The target was an arsenate reductase from Gammaproteobacteria, an enzyme that reduces arsenate to arsenite. Its site comprised an exposed helix, the loop following it, and a neighboring turn leading into a strand. The binder was a nanobody that met this surface with its CDR2 and CDR3 loops. All structures and binding outcomes here were computational predictions, and none was measured.

Target sequence: MNITIYHNPGCSKSRKTLELIESRGVRPRIVEYLENPPAPDTLLRLAEMLGVPLAGLLRTSEGDFRESAEPVPMDDGQALSKWLHDHPRVLQRPIVVNEDQARAVVGRPPENVLELLAT

Starting nanobody: QVQLVESGGGSVQAGGSLRLSCAASGRSFSDYAIAWFRQAPGKERENVAVILALSSSTYYAESVKGRFTISRDNAKNTVYLQMNSLKPEDTAVYYCAAKSANIGYPLVPSRYAYWGQGTQVTVSS

Predicted starting complex, target first:
């Protein structure tokens, strides 16, 4: 089973989600997205697999968003993906992908990930 | 609303190539993932290839990886399926289909709202 988790080890929901994946005997590919920000094209892929606009994956209470000197391009997915790549703290987490099924969930609550592992 | 018309089907010998085209009408073509599905007699319709709307990502059925290539030209509102090294088991009716980028599960046929009428591909041994 080809599972990828976009992980923040400082986030309790991200840690619990990873724990659930591993408890099912799965060894996911772990992307620590704060240290290795996903490419703009990857962010667009994640949004499409989740079935939401990319703007729906932003943590708008985050300081990088609230205090942005320039308007954040919320209505332009291509521009937003480049902005989010440069401001990875704003990305919602964890995002988990079943690469074989091209399906994704947000691990909020962490138990959402079990949906990907059952099929 | 999107309307889809397939073309490029036909008969070829095993080992041959064909290129299918899926021409779309509609102003929002770039907002749709486009997929090719196929159905052989007596079998369930299956996903062959998908090209996502918002990214450059593509997905292929295991049986066609390395032989088939999906591509899109948004300026021409067209998606192509280049089929190389064709085998008799590739014989089927090929359908193109469109799914809004705001709907997940791009490999699942029931998520596709718009379908072409299909084009026959026959590969003789």
């Amino acid at each position: 089973m080809n599972i990828t988790i976009y992980h923040n080890p400082g986030c309790s929901k991200s840690r619990k989600t990873l724990e659930l994946i591993e408890s099912r005997g799965v060894r996911p590919r772990i992307v620590e997205y704060l240290e290795n920000p996903p490419a703009p094209d990857t962010l667009l892929r994640l949004a499409e697999m989740l079935g939401v606009p990319l703007a729906g994956l932003l943590r708008t209470s985050e300081g990088d968003f609230r205090e942005s000197a320039e308007p954040v391009p919320m209505d332009d997915g291509q521009a937003l993906s480049k902005w989010l790549h440069d401001h990875p703290r704003v990305l919602q987490r964890p995002i988990v992908v079943n690469e074989d099924q091209a399906r994704a969930v947000v691990g909020r609550p962490p138990e959402n990930v079990l949906e990907l592992l059952a099929t | 609303q999107v309307q889809l018309v397939e073309s490029g089907g036909g008969s070829v010998q095993a080992g041959g190539s064909l290129r299918l085209s899926c021409a779309a009408s509609g102003r929002s073509f770039s907002d749709y993932a486009i997929a090719w599905f196929r159905q052989a007699p007596g079998k369930e319709r299956e996903n062959v290839a998908v090209i996502l709307a918002l990214s450059s990502s593509t997905y292929y059925a295991e049986s066609v990886k390395g032989r088939f290539t999906i591509s899109r030209d948004n300026a021409k509102n067209t998606v192509y399926l280049q089929m190389n090294s064709l085998k008799p088991e590739d014989t089927a009716v090929y359908y193109c289909a469109a799914k809004s980028a705001n709907i997940g599960y791009p490999l699942v046929p029931s998520r596709y709202a718009y379908w072409g009428q299909g084009t026959q591909v026959t590969v003789s041994s």

Residues are numbered sequentially along each chain, without an antibody numbering scheme. At the start, binder residues 52 to 57 in CDR2 lay along the target helix bearing D41, L44, R45 and E48. Binder Y59 and CDR3 residues 105 to 107 reached target Q101, A102 and R103. Each mutant was made from the running best and compared with it.

The first mutant changed Y to R at position 105, in CDR3, and was favored by the calculation. The tyrosine had hydrogen-bonded to target R103 and E115. The arginine lost those bonds and lay against R103, close to a like charge, but its backbone formed a hydrogen bond with the backbone of target M49. That bond may have outweighed the repulsion. The mutation was carried forward.

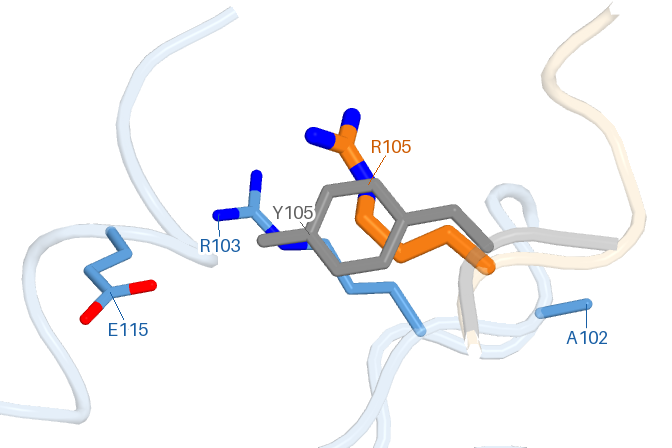
Y to R at position 105 near target A102, R103 and E115, with the old side chain in gray, the new one in orange and target residues in blue. Only one of the repeated predictions is pictured each time, with dashes for its possible hydrogen bonds; the text follows the consensus of the predictions, so the two can differ.

With L to M at position 52, in CDR2, predicted affinity was lower. Both side chains rested against target E48, so the more flexible methionine found no new partner, while the backbone bond between binder R105 and target M49 disappeared. Leucine was retained.

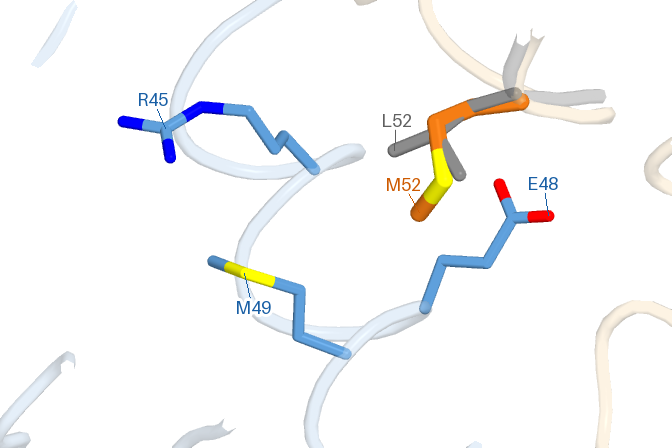
L to M at position 52, with target R45, E48 and M49.

Combining Y to M at position 59 with G to H at position 104 was computed to be strongly unfavorable. Methionine kept the contact with target A102 but could not reproduce the hydrogen bond that the tyrosine made to target R45 in that model. Histidine, like the glycine, only grazed target residues 48 to 51. The side-chain bond from binder S56 to target D41 and the R105 backbone bond were also lost, and either mutation could have been responsible.

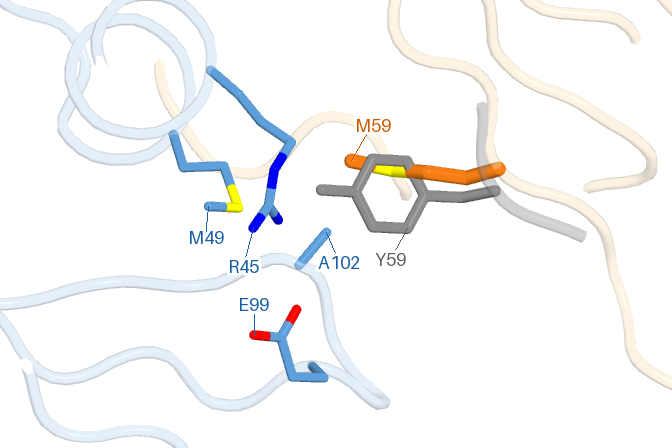
Y to M at position 59, with target R45, M49, E99 and A102.

The next mutant paired I to V at position 103 with G to P at position 104, and its predicted affinity was higher. Position 103 remained at the fringe of target E48 and G51. Proline, however, settled against target L50 and G51, which glycine had only brushed. Its ring plausibly added nonpolar contact and stiffened CDR3, although its effect was not separated from that of the valine. Both mutations entered the running best.

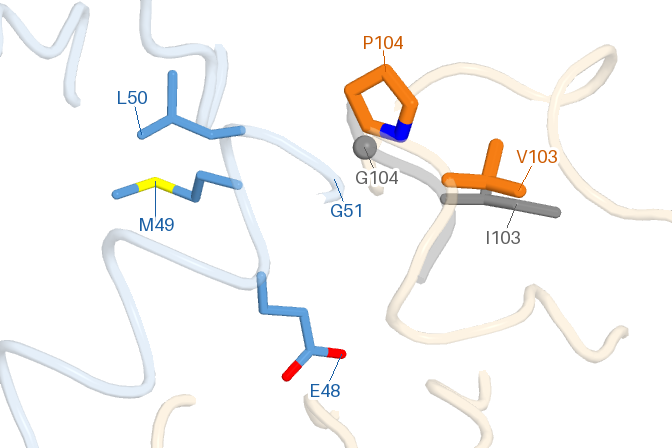
I to V at position 103 and G to P at position 104, with target E48, M49, L50 and G51.

The calculation strongly disfavored S to G at position 28 together with P to I at position 106. Position 28, in CDR1, had no persistent target contact in either form, and isoleucine touched target A102 as proline had. Binder L52 gained a contact with target R45, but binder P104 lost target L50. Both mutations allow more backbone freedom, which may have unsettled the loops.

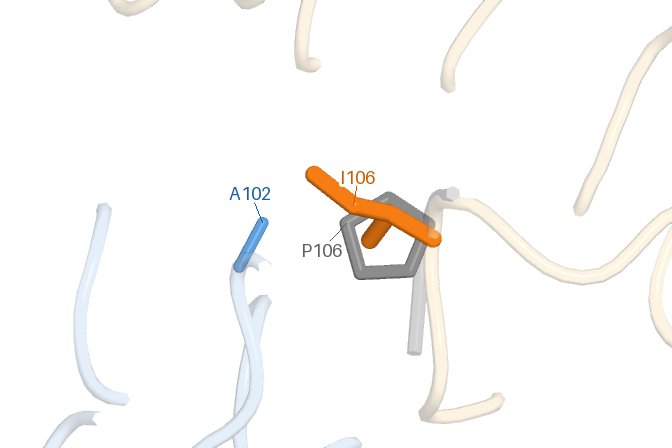
P to I at position 106, with target A102.

Predicted affinity fell steeply with L to E at position 54 and P to Y at position 104, and the model could not place this mutant reliably. The leucine had lain against target L44 and E48, with backbone bonds to E48 and Q78, while the proline had fitted against the target loop. A glutamate beside E48 might be repelled, and a tyrosine might crowd the loop, but both explanations remained conjecture.

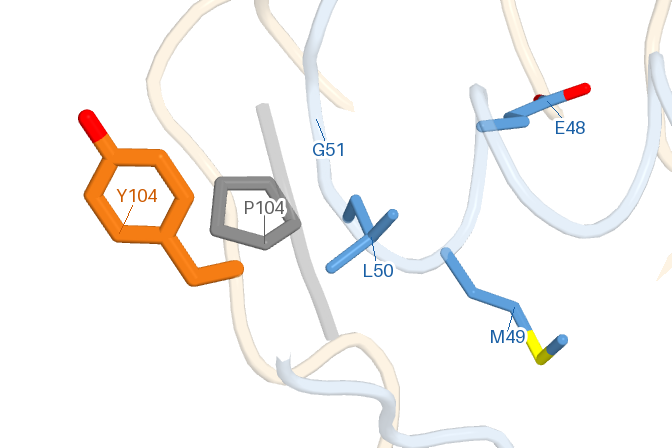
P to Y at position 104, laid onto the earlier design's pose, with target E48, M49, L50 and G51.

On its own, S to L at position 55 was computed to be highly unfavorable. Serine had nestled among target D41, L44 and R45, whereas leucine reached only D41. Its neighbors suffered too: binder L54 lost its backbone bond to target Q78, and binder S56 lost both hydrogen bonds to D41. The larger side chain apparently kept CDR2 from seating closely on the helix.

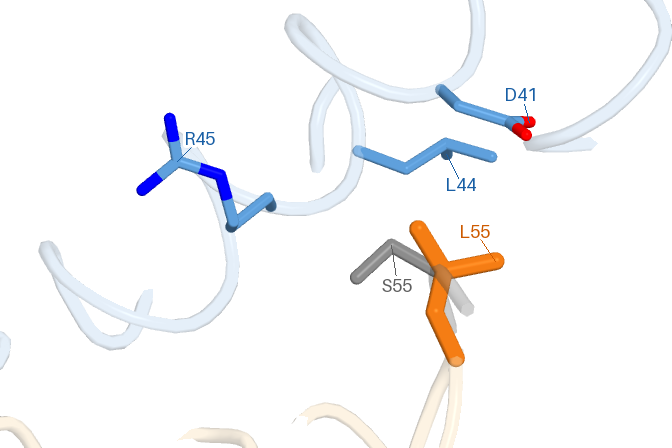
S to L at position 55, with target D41, L44 and R45.

A mutant carrying S to N at position 56 and Y to F at position 59 was disfavored by the calculation. Serine had held target D41 through both backbone and side chain, but asparagine made no lasting contact. Phenylalanine kept target A102 and added M49, and binder L52 reached target R45. These gains seemingly did not repay the lost hydrogen bonds.

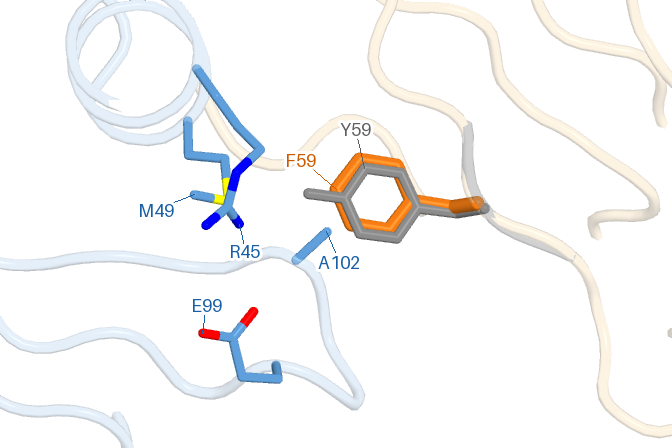
Y to F at position 59, with target R45, M49, E99 and A102.

For Y to T at position 59 with L to F at position 107, predicted affinity was much lower, and no dependable binding geometry emerged. The tyrosine and leucine had both covered target A102, with the leucine also touching Q101. Shortening one and enlarging the other may have spoiled that shared fit, though no new contacts were available to show it.

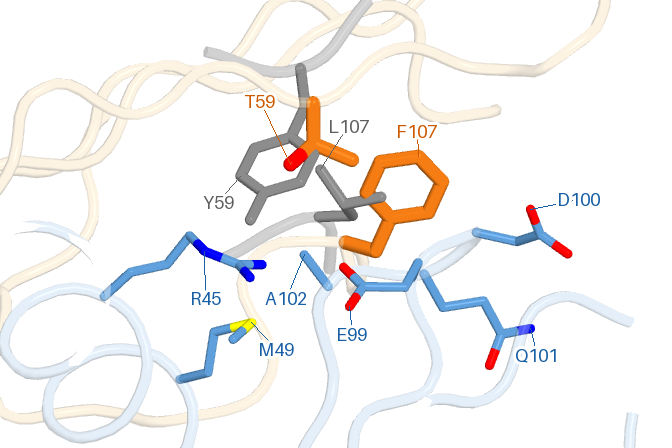
Y to T at position 59 and L to F at position 107, with target R45, M49, E99, D100, Q101 and A102.

Changing S to H at position 57 and P to V at position 106 was also computed to be very unfavorable. Histidine preserved the contact with target R45 and added a hydrogen bond to D41, while valine stayed on target A102. Yet binder S55 lost its contact with D41, and binder P104 again lost L50. The new bond may have come at the expense of the surrounding fit.

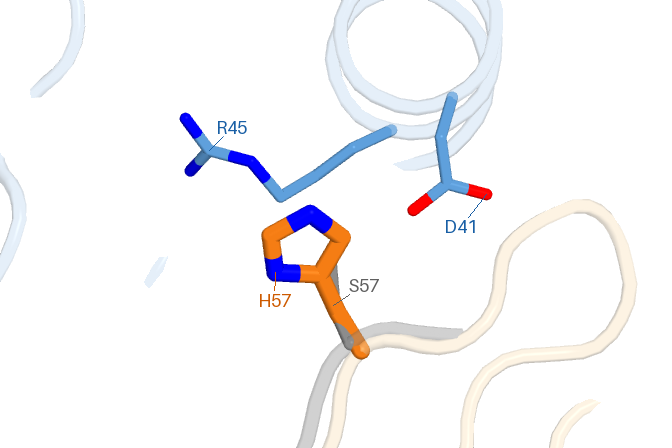
S to H at position 57, with target D41 and R45.

S to Q at position 55, accompanied by N to Q at position 102, gave a far lower predicted affinity. Glutamine 102 made firmer contact with target P53, but glutamine 55 gave up target L44. The same three hydrogen bonds from binder L54 and S56 vanished as with leucine at 55. A polar and a nonpolar replacement thus did similar damage, suggesting that size was the difficulty.

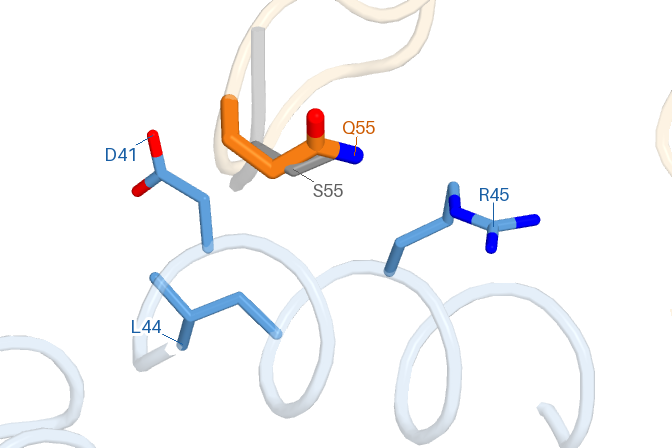
S to Q at position 55, with target D41, L44 and R45.

The calculation disfavored L to F at position 52 combined with V to I at position 103. Phenylalanine spread from target E48 onto R45 and M49, while the restored isoleucine remained peripheral. Binder Y59 left target A102 and hydrogen-bonded to the backbone of D100 instead. The larger ring may have displaced it, but the reversal at 103 could also have contributed.

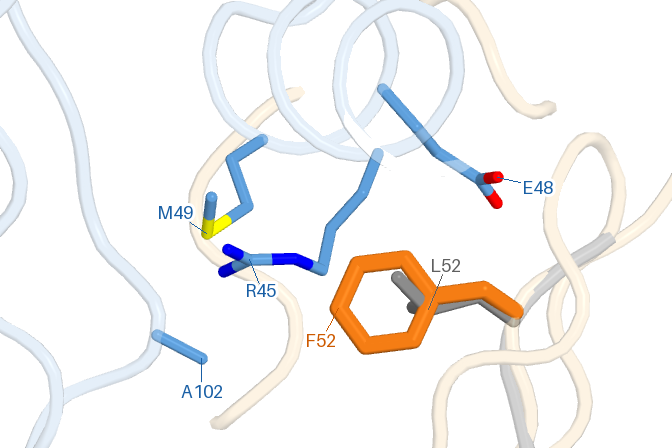
L to F at position 52, with target R45, E48, M49 and A102.

I to M at position 34 and N to Y at position 102 were together computed to be favorable. Neither residue at 34, in CDR1, engaged the target persistently. Asparagine 102 had only skimmed target G51, V52 and P53, whereas tyrosine lay against V52 and P53. An aromatic face suits such nonpolar side chains and was the likelier source of the gain, though an indirect effect of methionine was not excluded. This mutant became the running best.

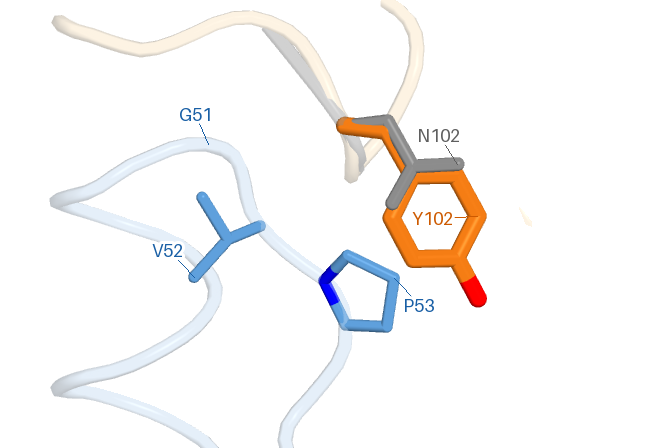
N to Y at position 102, with target G51, V52 and P53.

Predicted affinity dropped sharply with Y to H at position 59 and P to S at position 106. Histidine kept target A102, added contact with D100 and hydrogen-bonded to the backbones of E99 and D100. Serine, however, scarcely reached A102, and CDR3 lost both the P104 contact with target L50 and the R105 bond to target M49. The L50 contact had now disappeared in all three mutants replacing P106, hinting that this proline shaped the loop.

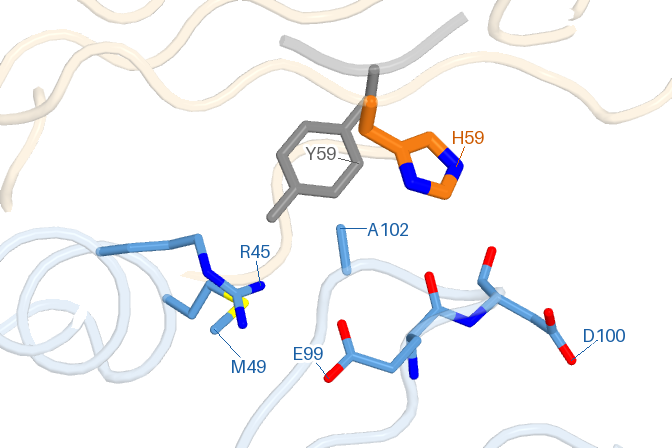
Y to H at position 59, with target R45, M49, E99, D100 and A102.

A to G at position 101, in CDR3, was strongly disfavored by the calculation. Removing a single methyl group left little contact with target E48. Binder Y59 gained a hydrogen bond to target R45, but binder S55 lost its contact with D41, P104 lost L50, and R105 lost its bond to M49. The alanine probably both filled a small space and restrained the backbone.

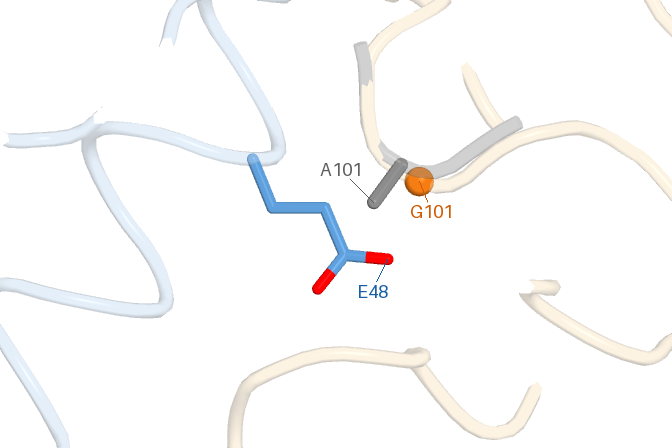
A to G at position 101, with target E48.

The best design overall therefore carried five mutations: I to M at position 34, N to Y at 102, I to V at 103, G to P at 104 and Y to R at 105. Its predicted affinity was much higher than that of the starting nanobody, and its interface was modelled with confidence.

Final nanobody: QVQLVESGGGSVQAGGSLRLSCAASGRSFSDYAMAWFRQAPGKERENVAVILALSSSTYYAESVKGRFTISRDNAKNTVYLQMNSLKPEDTAVYYCAAKSAYVPRPLVPSRYAYWGQGTQVTVSS

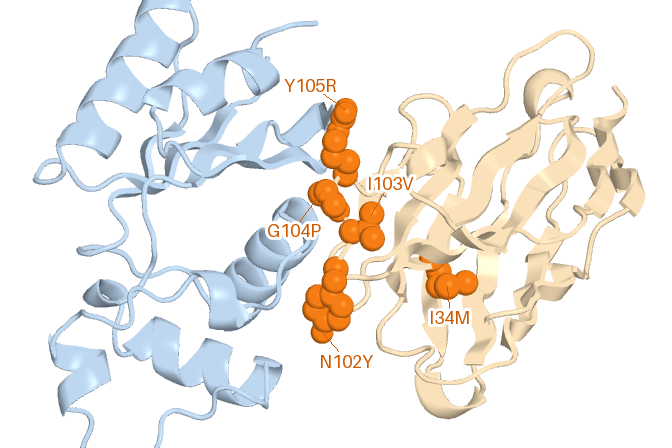
The whole final complex, with the target in pale blue, the binder in pale orange and side chains that differ from the start as orange spheres.

Against the target helix, the predictions favored a closely seated CDR2: leucine at 52, backbone bonds from A53 and L54 to target E48, and serines at 55 to 57 around target D41 and R45. In CDR3 they favored alanine at 101 against target E48, an aromatic ring at 102 over target V52 and P53, proline at 104 against target L50 and G51, and arginine at 105 with its backbone bonded to target M49. Binder Y59, P106 and L107 were best left covering target A102. The evidence was most direct at binder positions 52, 55, 101 and 105, which were mutated singly. The predictions argued against bulk at 55, glycine at 101 and, less directly, replacing S56 or P106. Added contacts were not favored when they came with the loss of those that seated the two loops.